Biochemist: A phenylalanine on a helix, surrounded by acidic residues, marks this site on a DUF1292 domain-containing protein from Eggerthia catenaformis.

The target sequence is: MPKQIQTMTFDNKTYEIIGIFEYEEKEYIALLTNDKKEDVYLFEYYQENNHYELFDIPDDIFDDVAEEFEFIVENQLFD

The starting nanobody is: DVQLQASGGGSVQAGGSLRLSCVASQNIFIGYIVGWYRQVPGSQRERVALIASGRIRYAGSVEGRFTISRDNAKNSIYLQMNNLKPEDSAVYYCRAVGEGAYWGQGTQVTVSS

Predicted starting complex, target first:
């Protein structure tokens, strides 16, 4: 089946979800802006009680999380 | 298919400067994480600069000397390299990662004492 594009709304902006992934037992989400003026955004991702929360990734682990995202895309590992 | 073309490498004396360019065949830098990597023979590729999540990140060894930038109107990203050192000698590669992942062809940078 063709994959459907999923979106979410955050700070009154709508984003396309590129994917959700795990790194060191935490989940992260990669978002693409619809306004086409910004890059890919990465956040910590938490889902509780059918709601989700996004948090900024701490600076000290950001490069590692970005590297994991790059690896996942390059190897086509999103499901 | 998307192609990235890196250029601007060359030979320079220590303390000198070079500016690398990477041009995409399609307008793909919008909505992609972009970066520059380098590799010396026998070693793994090392990330030197990254634009992601509204952040600009550098490897510690180049911070304060290298500047990554992006010009979406020209489908290009750049790496300004100042105060070059012999240990900066490497093949430099640009990369873009979003809904797909792409590497540019390398451009050689050689810094002599």

Structural biologist: The structures are computed, so every effect on binding is a prediction rather than a measurement. Numbering is sequential along each chain, not by an antibody scheme, and all changes are in the nanobody.

Biochemist: In CDR1, Gly31 hydrogen-bonds backbone to backbone with target Glu38. If the nanobody acquires p.Gly31Tyr, which way does binding move?

Structural biologist: Downward, the prediction says. Tyrosine reaches target Leu32, but the backbone bond disappears, as does Ala52's bond to target Asp39. A side chain here may displace the loop.

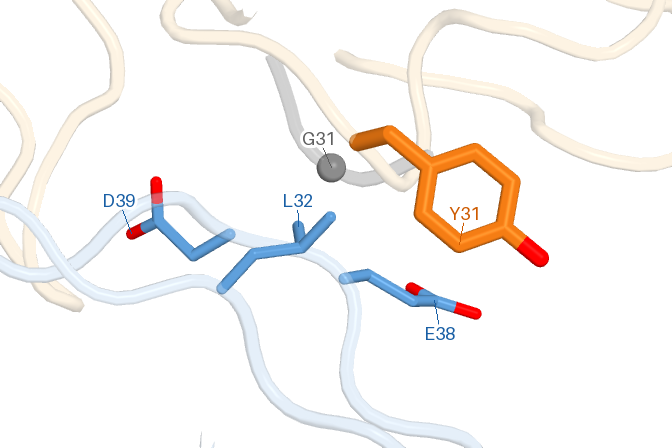
The change p.Gly31Tyr is shown with the old residue gray, the new orange, and target Leu32, Glu38 and Asp39 blue. These views use one predicted model apiece and draw its polar contacts as dashes; the discussion ignores those that don't recur across predictions.

Biochemist: Val97 in CDR3 rests against target Phe69, Glu70 and Val73. Is p.Val97Asn harmful or helpful?

Structural biologist: Very harmful, as modelled. No reliable complex emerges; a polar amide probably suits this largely hydrophobic patch poorly.

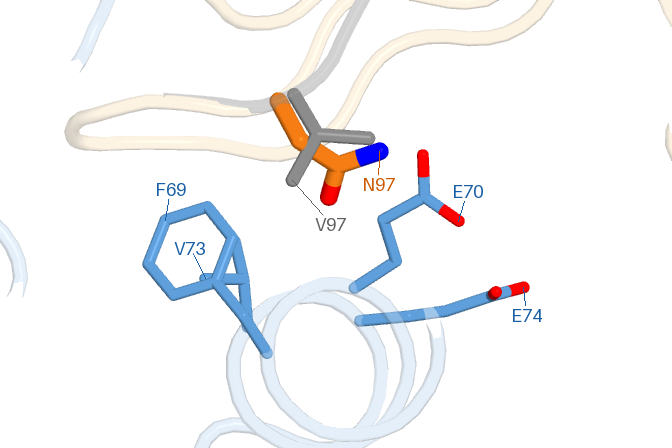
Here p.Val97Asn appears with target Phe69, Glu70 and Val73.

Biochemist: Ser53 in CDR2 hydrogen-bonds to target Asp39, Val40 and Leu42, while Gly100 grazes Val73 in the patch Val97 covers. Does p.Ser53Met/p.Val97Tyr/p.Gly100Phe improve binding, or is it a liability?

Structural biologist: It's a large predicted liability, with no convincing bound arrangement. Crowding is plausible, but no single change can be blamed.

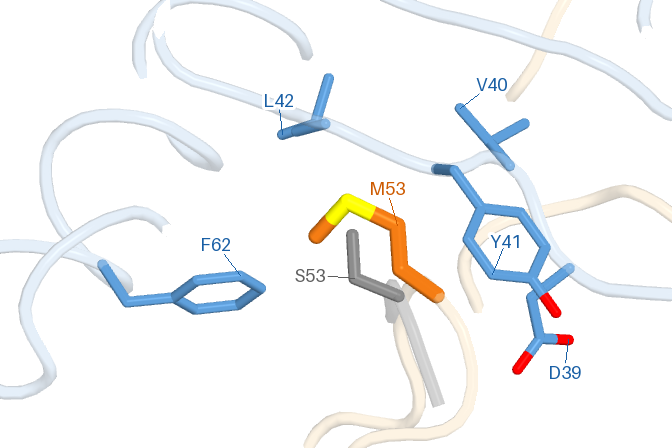
This view shows p.Ser53Met with target Asp39, Val40 and Leu42.

Biochemist: Tyr32 in CDR1 brushes target Asp39 and Val40. Where would p.Tyr32His take binding?

Structural biologist: Upward, by prediction, making this the working design. Histidine also makes only glancing contact, while Ile33 trades target Leu42 for Glu70 and Ala52 loses its bond to target Asp39. These contacts don't explain the gain.

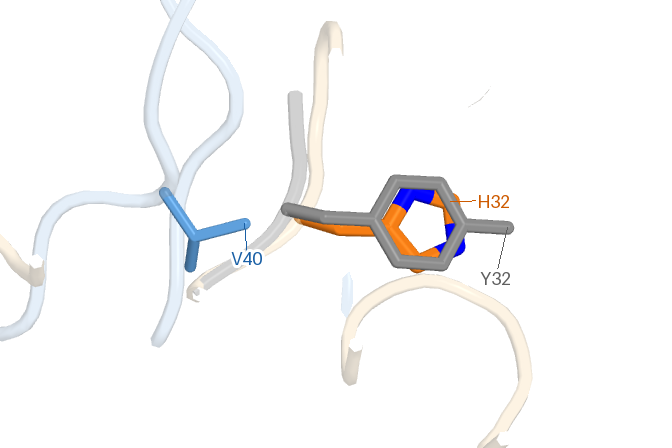
Target Val40 is drawn beside p.Tyr32His.

Biochemist: Arg57 in CDR2 forms salt bridges with target Asp59 and Asp63 and leans on Phe62. Is p.Arg57Glu harmful or helpful?

Structural biologist: Harmful, in the model. Glutamate still touches target Phe62 but loses the bridges and sits near Asp63, probably replacing attraction with repulsion.

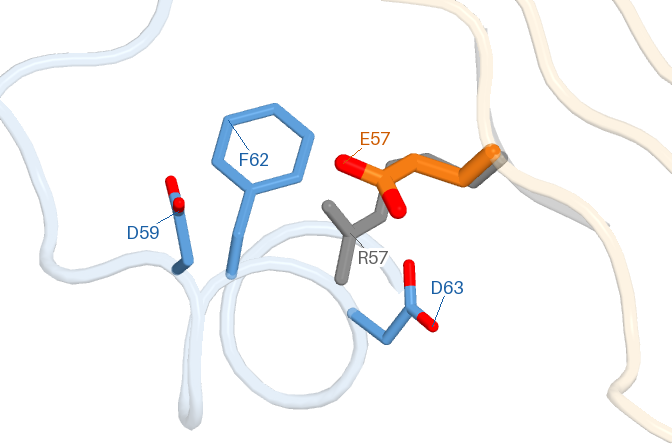
Here p.Arg57Glu appears with target Asp59, Phe62 and Asp63.

Biochemist: Ile30 and Gly31 now contact target Lys37, and Arg95 in CDR3 pairs with target Glu70 and Glu74. Is p.Ile30Pro/p.Gly31Ile/p.Arg95Asn an improvement or a liability?

Structural biologist: A predicted liability. Pro30 gains a backbone bond to target Asp39, Ile31 exchanges its backbone bond for contact with target Leu32, and Asn95 loses the salt bridges. Either loss could contribute.

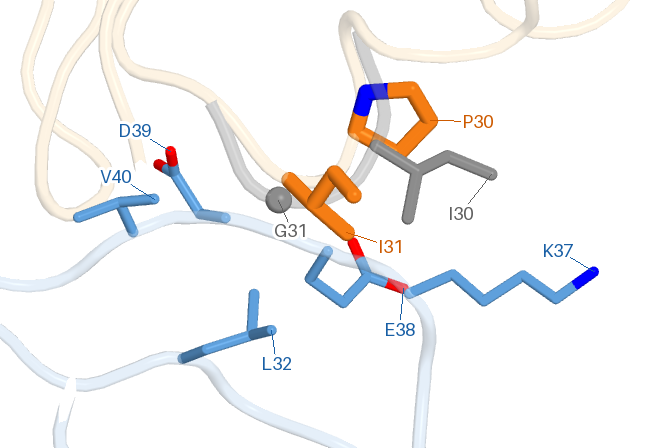
Target Leu32, Lys37 and Asp39 accompany p.Ile30Pro/p.Gly31Ile.

Biochemist: In CDR2, Leu50 skims target Ala66 and Glu70, Ile51 skims target Asp39, and Arg55 engages target Ile57, Asp59 and Phe62. Which way would p.Leu50Phe/p.Ile51Leu/p.Arg55Lys move binding?

Structural biologist: Probably nowhere; predicted binding stays flat, so the changes aren't kept. Phe50 meets target Phe62, Asp63 and Ala66, but Leu51 has no stable partner and Lys55 retains only target Asp59. Gains and losses may cancel.

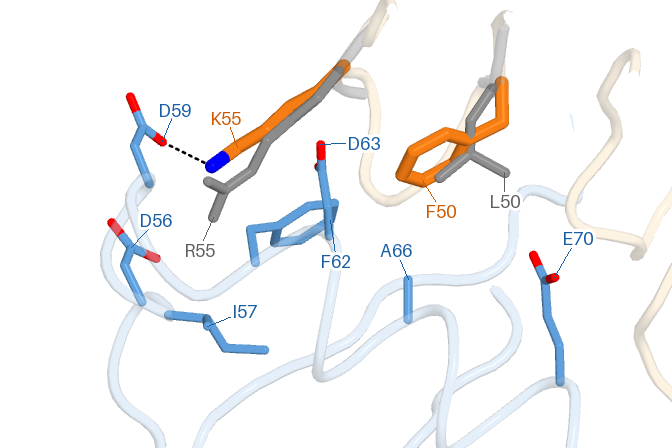
This view shows p.Leu50Phe/p.Arg55Lys with target Asp59, Phe62 and Ala66.

Biochemist: Gly31 bonds to the backbone of target Lys37. Is p.Gly31Leu harmful or helpful?

Structural biologist: Harmful, as computed. Like tyrosine, leucine touches target Leu32 and forfeits the backbone bond, suggesting that glycine's small size or flexibility permits that bond.

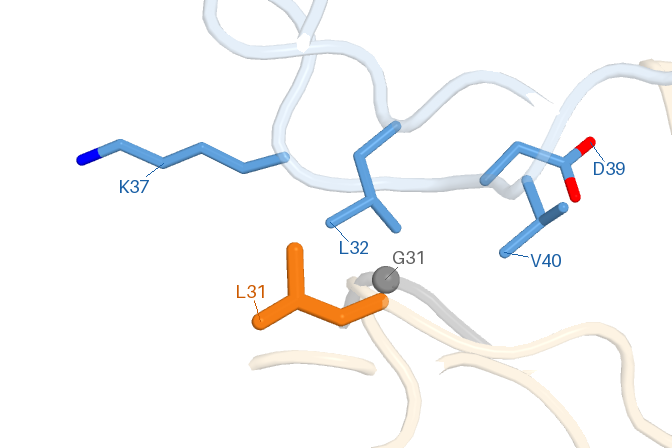
Target Leu32 and Lys37 are drawn with p.Gly31Leu.

Biochemist: Leu50 hardly reaches target Ala66 and Glu70. Does p.Leu50Arg improve binding, or is it a liability?

Structural biologist: It improves predicted binding and joins His32 in the working design. Arginine bridges target Asp63 and Glu70 across Ala66, while framework Arg47 switches its salt bridge from target Glu70 to Asp63. A long, positive side chain seems well matched to this acidic helix.

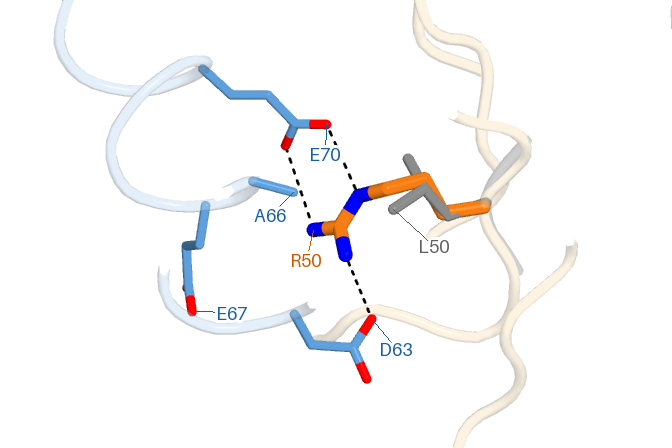
Here p.Leu50Arg appears with target Asp63, Ala66 and Glu70.

Biochemist: Ala52 in CDR2 sits against target Phe62. Supposing the working design acquires p.Ala52Pro, where does binding go?

Structural biologist: Sharply downward in the prediction, with no dependable pose. Proline restricts the backbone and removes its amide hydrogen, which may distort this loop.

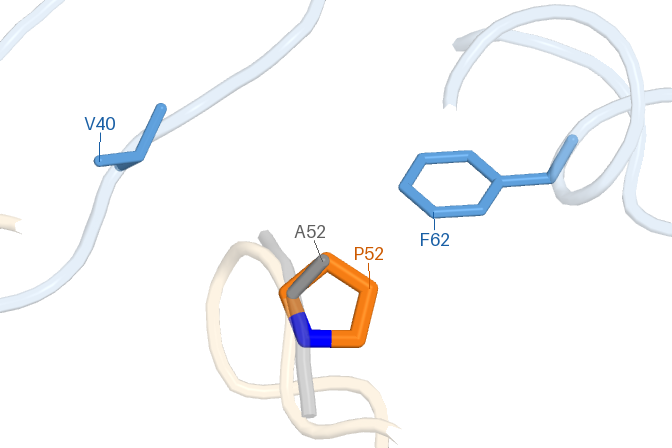
Target Val40 and Phe62 accompany p.Ala52Pro.

Biochemist: Arg55 bonds to the target's Ile57 backbone, pairs with its Asp59 and touches its Phe62. Is p.Arg55Met harmful or helpful?

Structural biologist: Neither, as modelled, and it isn't kept. Methionine retains only target Phe62, while nanobody Arg70 and Asn72 pick up target Glu38. Either Arg55's polar contacts matter little or the new ones compensate.

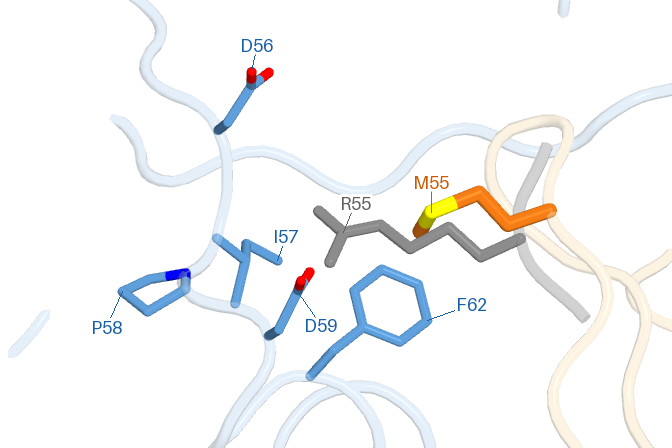
This view shows p.Arg55Met with target Ile57, Asp59 and Phe62.

Biochemist: Gly98 in CDR3 lightly contacts target Ile18, Val40, Phe69 and Val73. Is p.Gly98Pro an improvement or a liability?

Structural biologist: A severe predicted liability, leaving no trustworthy complex. The loop may need a backbone shape or close approach that proline prevents.

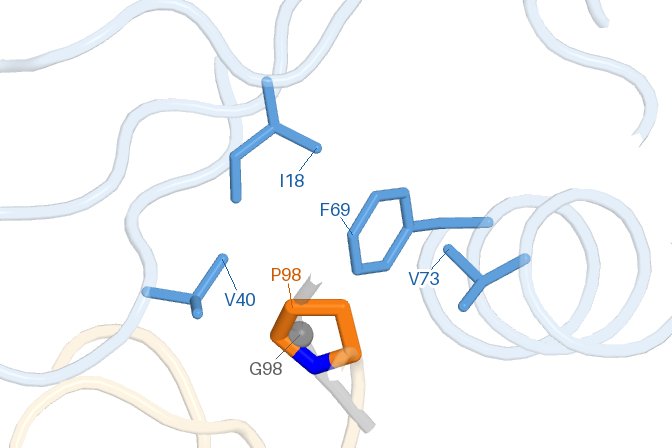
Here p.Gly98Pro appears with target Ile18, Val40, Phe69 and Val73.

Biochemist: Ile30 grazes target Lys36, Arg55 pairs with target Asp59, and Ala101 in CDR3 touches target Val73 and Glu74. Where would p.Ile30Ser/p.Arg55Glu/p.Ala101Ser send binding?

Structural biologist: Upward, by prediction, and all three enter the working design. Ser30 bonds to the target's Lys36 backbone and touches Lys37; Ser101 keeps alanine's partners. Glu55, however, sits near negative target Asp59, and Arg57 loses target Asp63. The new bond may outweigh those costs, but no change is isolated.

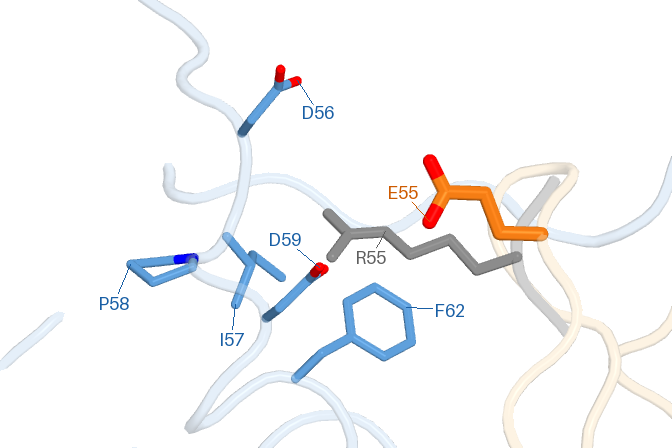
Target Asp59 and Phe62 are drawn with p.Arg55Glu.

Biochemist: Gly31 now bonds to target Lys36 and Glu38, Arg50 bridges target Asp63 and Glu70, and Glu99 in CDR3 lies by target Glu16 and Leu32. Is p.Gly31Ala/p.Arg50Lys/p.Glu99Ala harmful or helpful?

Structural biologist: Very harmful, the model suggests. Ala31 meets target Leu32, positions 30 and 31 lose their hydrogen bonds, and Lys50 reaches only target Glu70. Together these losses probably outweigh any relief from removing Glu99's negative charge.

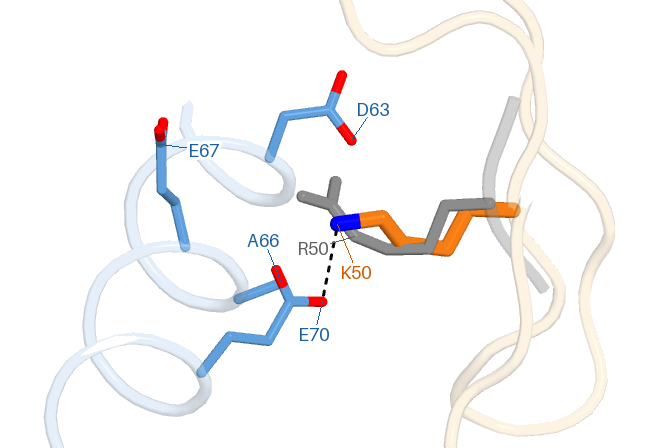
This view shows p.Arg50Lys with target Asp63 and Glu70.

Biochemist: Ile33 in CDR1 nestles against target Val40, Leu42 and Phe69. Does p.Ile33Val improve binding, or is it a liability?

Structural biologist: It's a computed liability. Valine no longer reaches target Leu42, and the loop's bonds from Ser30 to target Lys36 and Gly31 to target Glu38 vanish. Isoleucine's extra carbon may help seat CDR1.

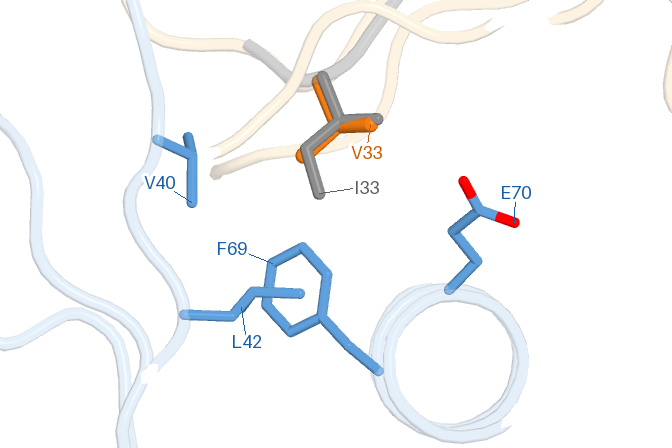
Target Val40, Leu42 and Phe69 accompany p.Ile33Val.

Biochemist: Ser53 bonds to target Asp39, Val40 and Leu42 while touching Tyr41 and Phe62. With p.Ser53Met alone, which way would binding move?

Structural biologist: Downward, as predicted. Methionine lies against target Tyr41, Leu42, Phe43 and Phe62 but loses the bonds to the Val40 and Leu42 backbone. Added packing apparently cannot replace hydrogen bonding along this strand.

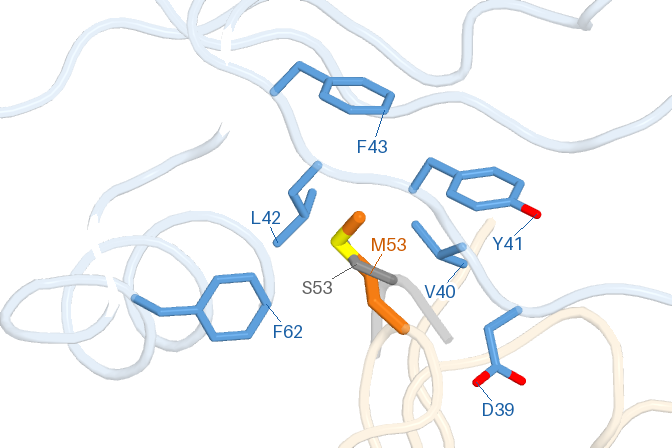
Here p.Ser53Met appears with target Val40, Tyr41, Leu42 and Phe43.

Biochemist: Arg50 spans target Asp63, Ala66 and Glu70. Is p.Arg50Leu harmful or helpful?

Structural biologist: Very harmful, by prediction. Leucine only skims the helix, Ser30 loses its bond to target Lys36, and Ser53 its bond to target Asp39. Arg47 regains target Glu70, but that seems a poor substitute for Arg50's bridges.

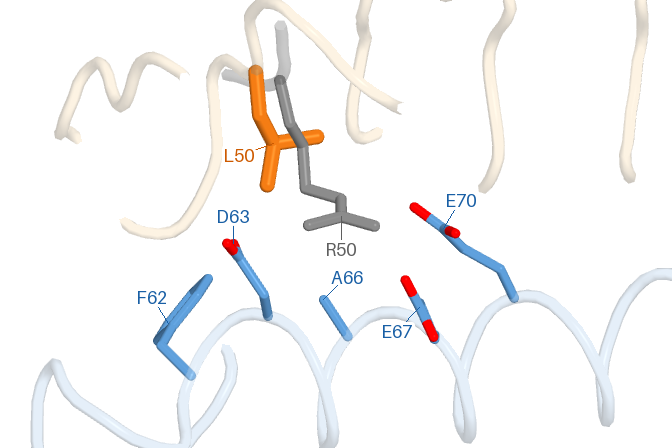
Target Asp63, Ala66 and Glu70 are drawn with p.Arg50Leu.

Biochemist: Which design comes out best overall?

Structural biologist: The one carrying p.Ile30Ser/p.Tyr32His/p.Leu50Arg/p.Arg55Glu/p.Ala101Ser, which has a confidently modelled interface and is predicted to bind far better than the start.

Its sequence is: DVQLQASGGGSVQAGGSLRLSCVASQNIFSGHIVGWYRQVPGSQRERVARIASGEIRYAGSVEGRFTISRDNAKNSIYLQMNNLKPEDSAVYYCRAVGEGSYWGQGTQVTVSS

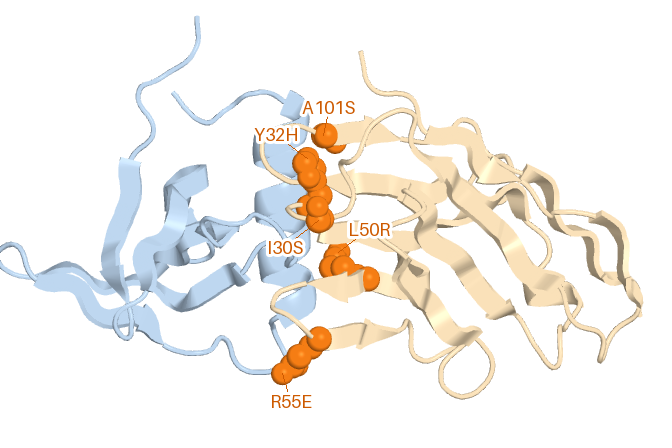
The final complex shows the target pale blue, the nanobody pale orange, and the changed side chains as orange spheres.

Biochemist: What does this target want from a binder?

Structural biologist: The predictions favor long, positive side chains facing its acidic helix and nearby Asp59: arginine at nanobody positions 50 and 57, and probably 95, which never changes alone. Position 55 is more forgiving about charge. They also favor well-fitted hydrophobic residues, Ile33 and Val97, around target Phe69, and small residues against the target backbone: Gly31, Ser53 and perhaps Ser30. Histidine is preferred to tyrosine at 32, for unclear reasons. They disfavor bulk at 31 or 53, a shorter side chain at 33, leucine at 50, glutamate at 57, asparagine at 97, and proline at 52 or 98.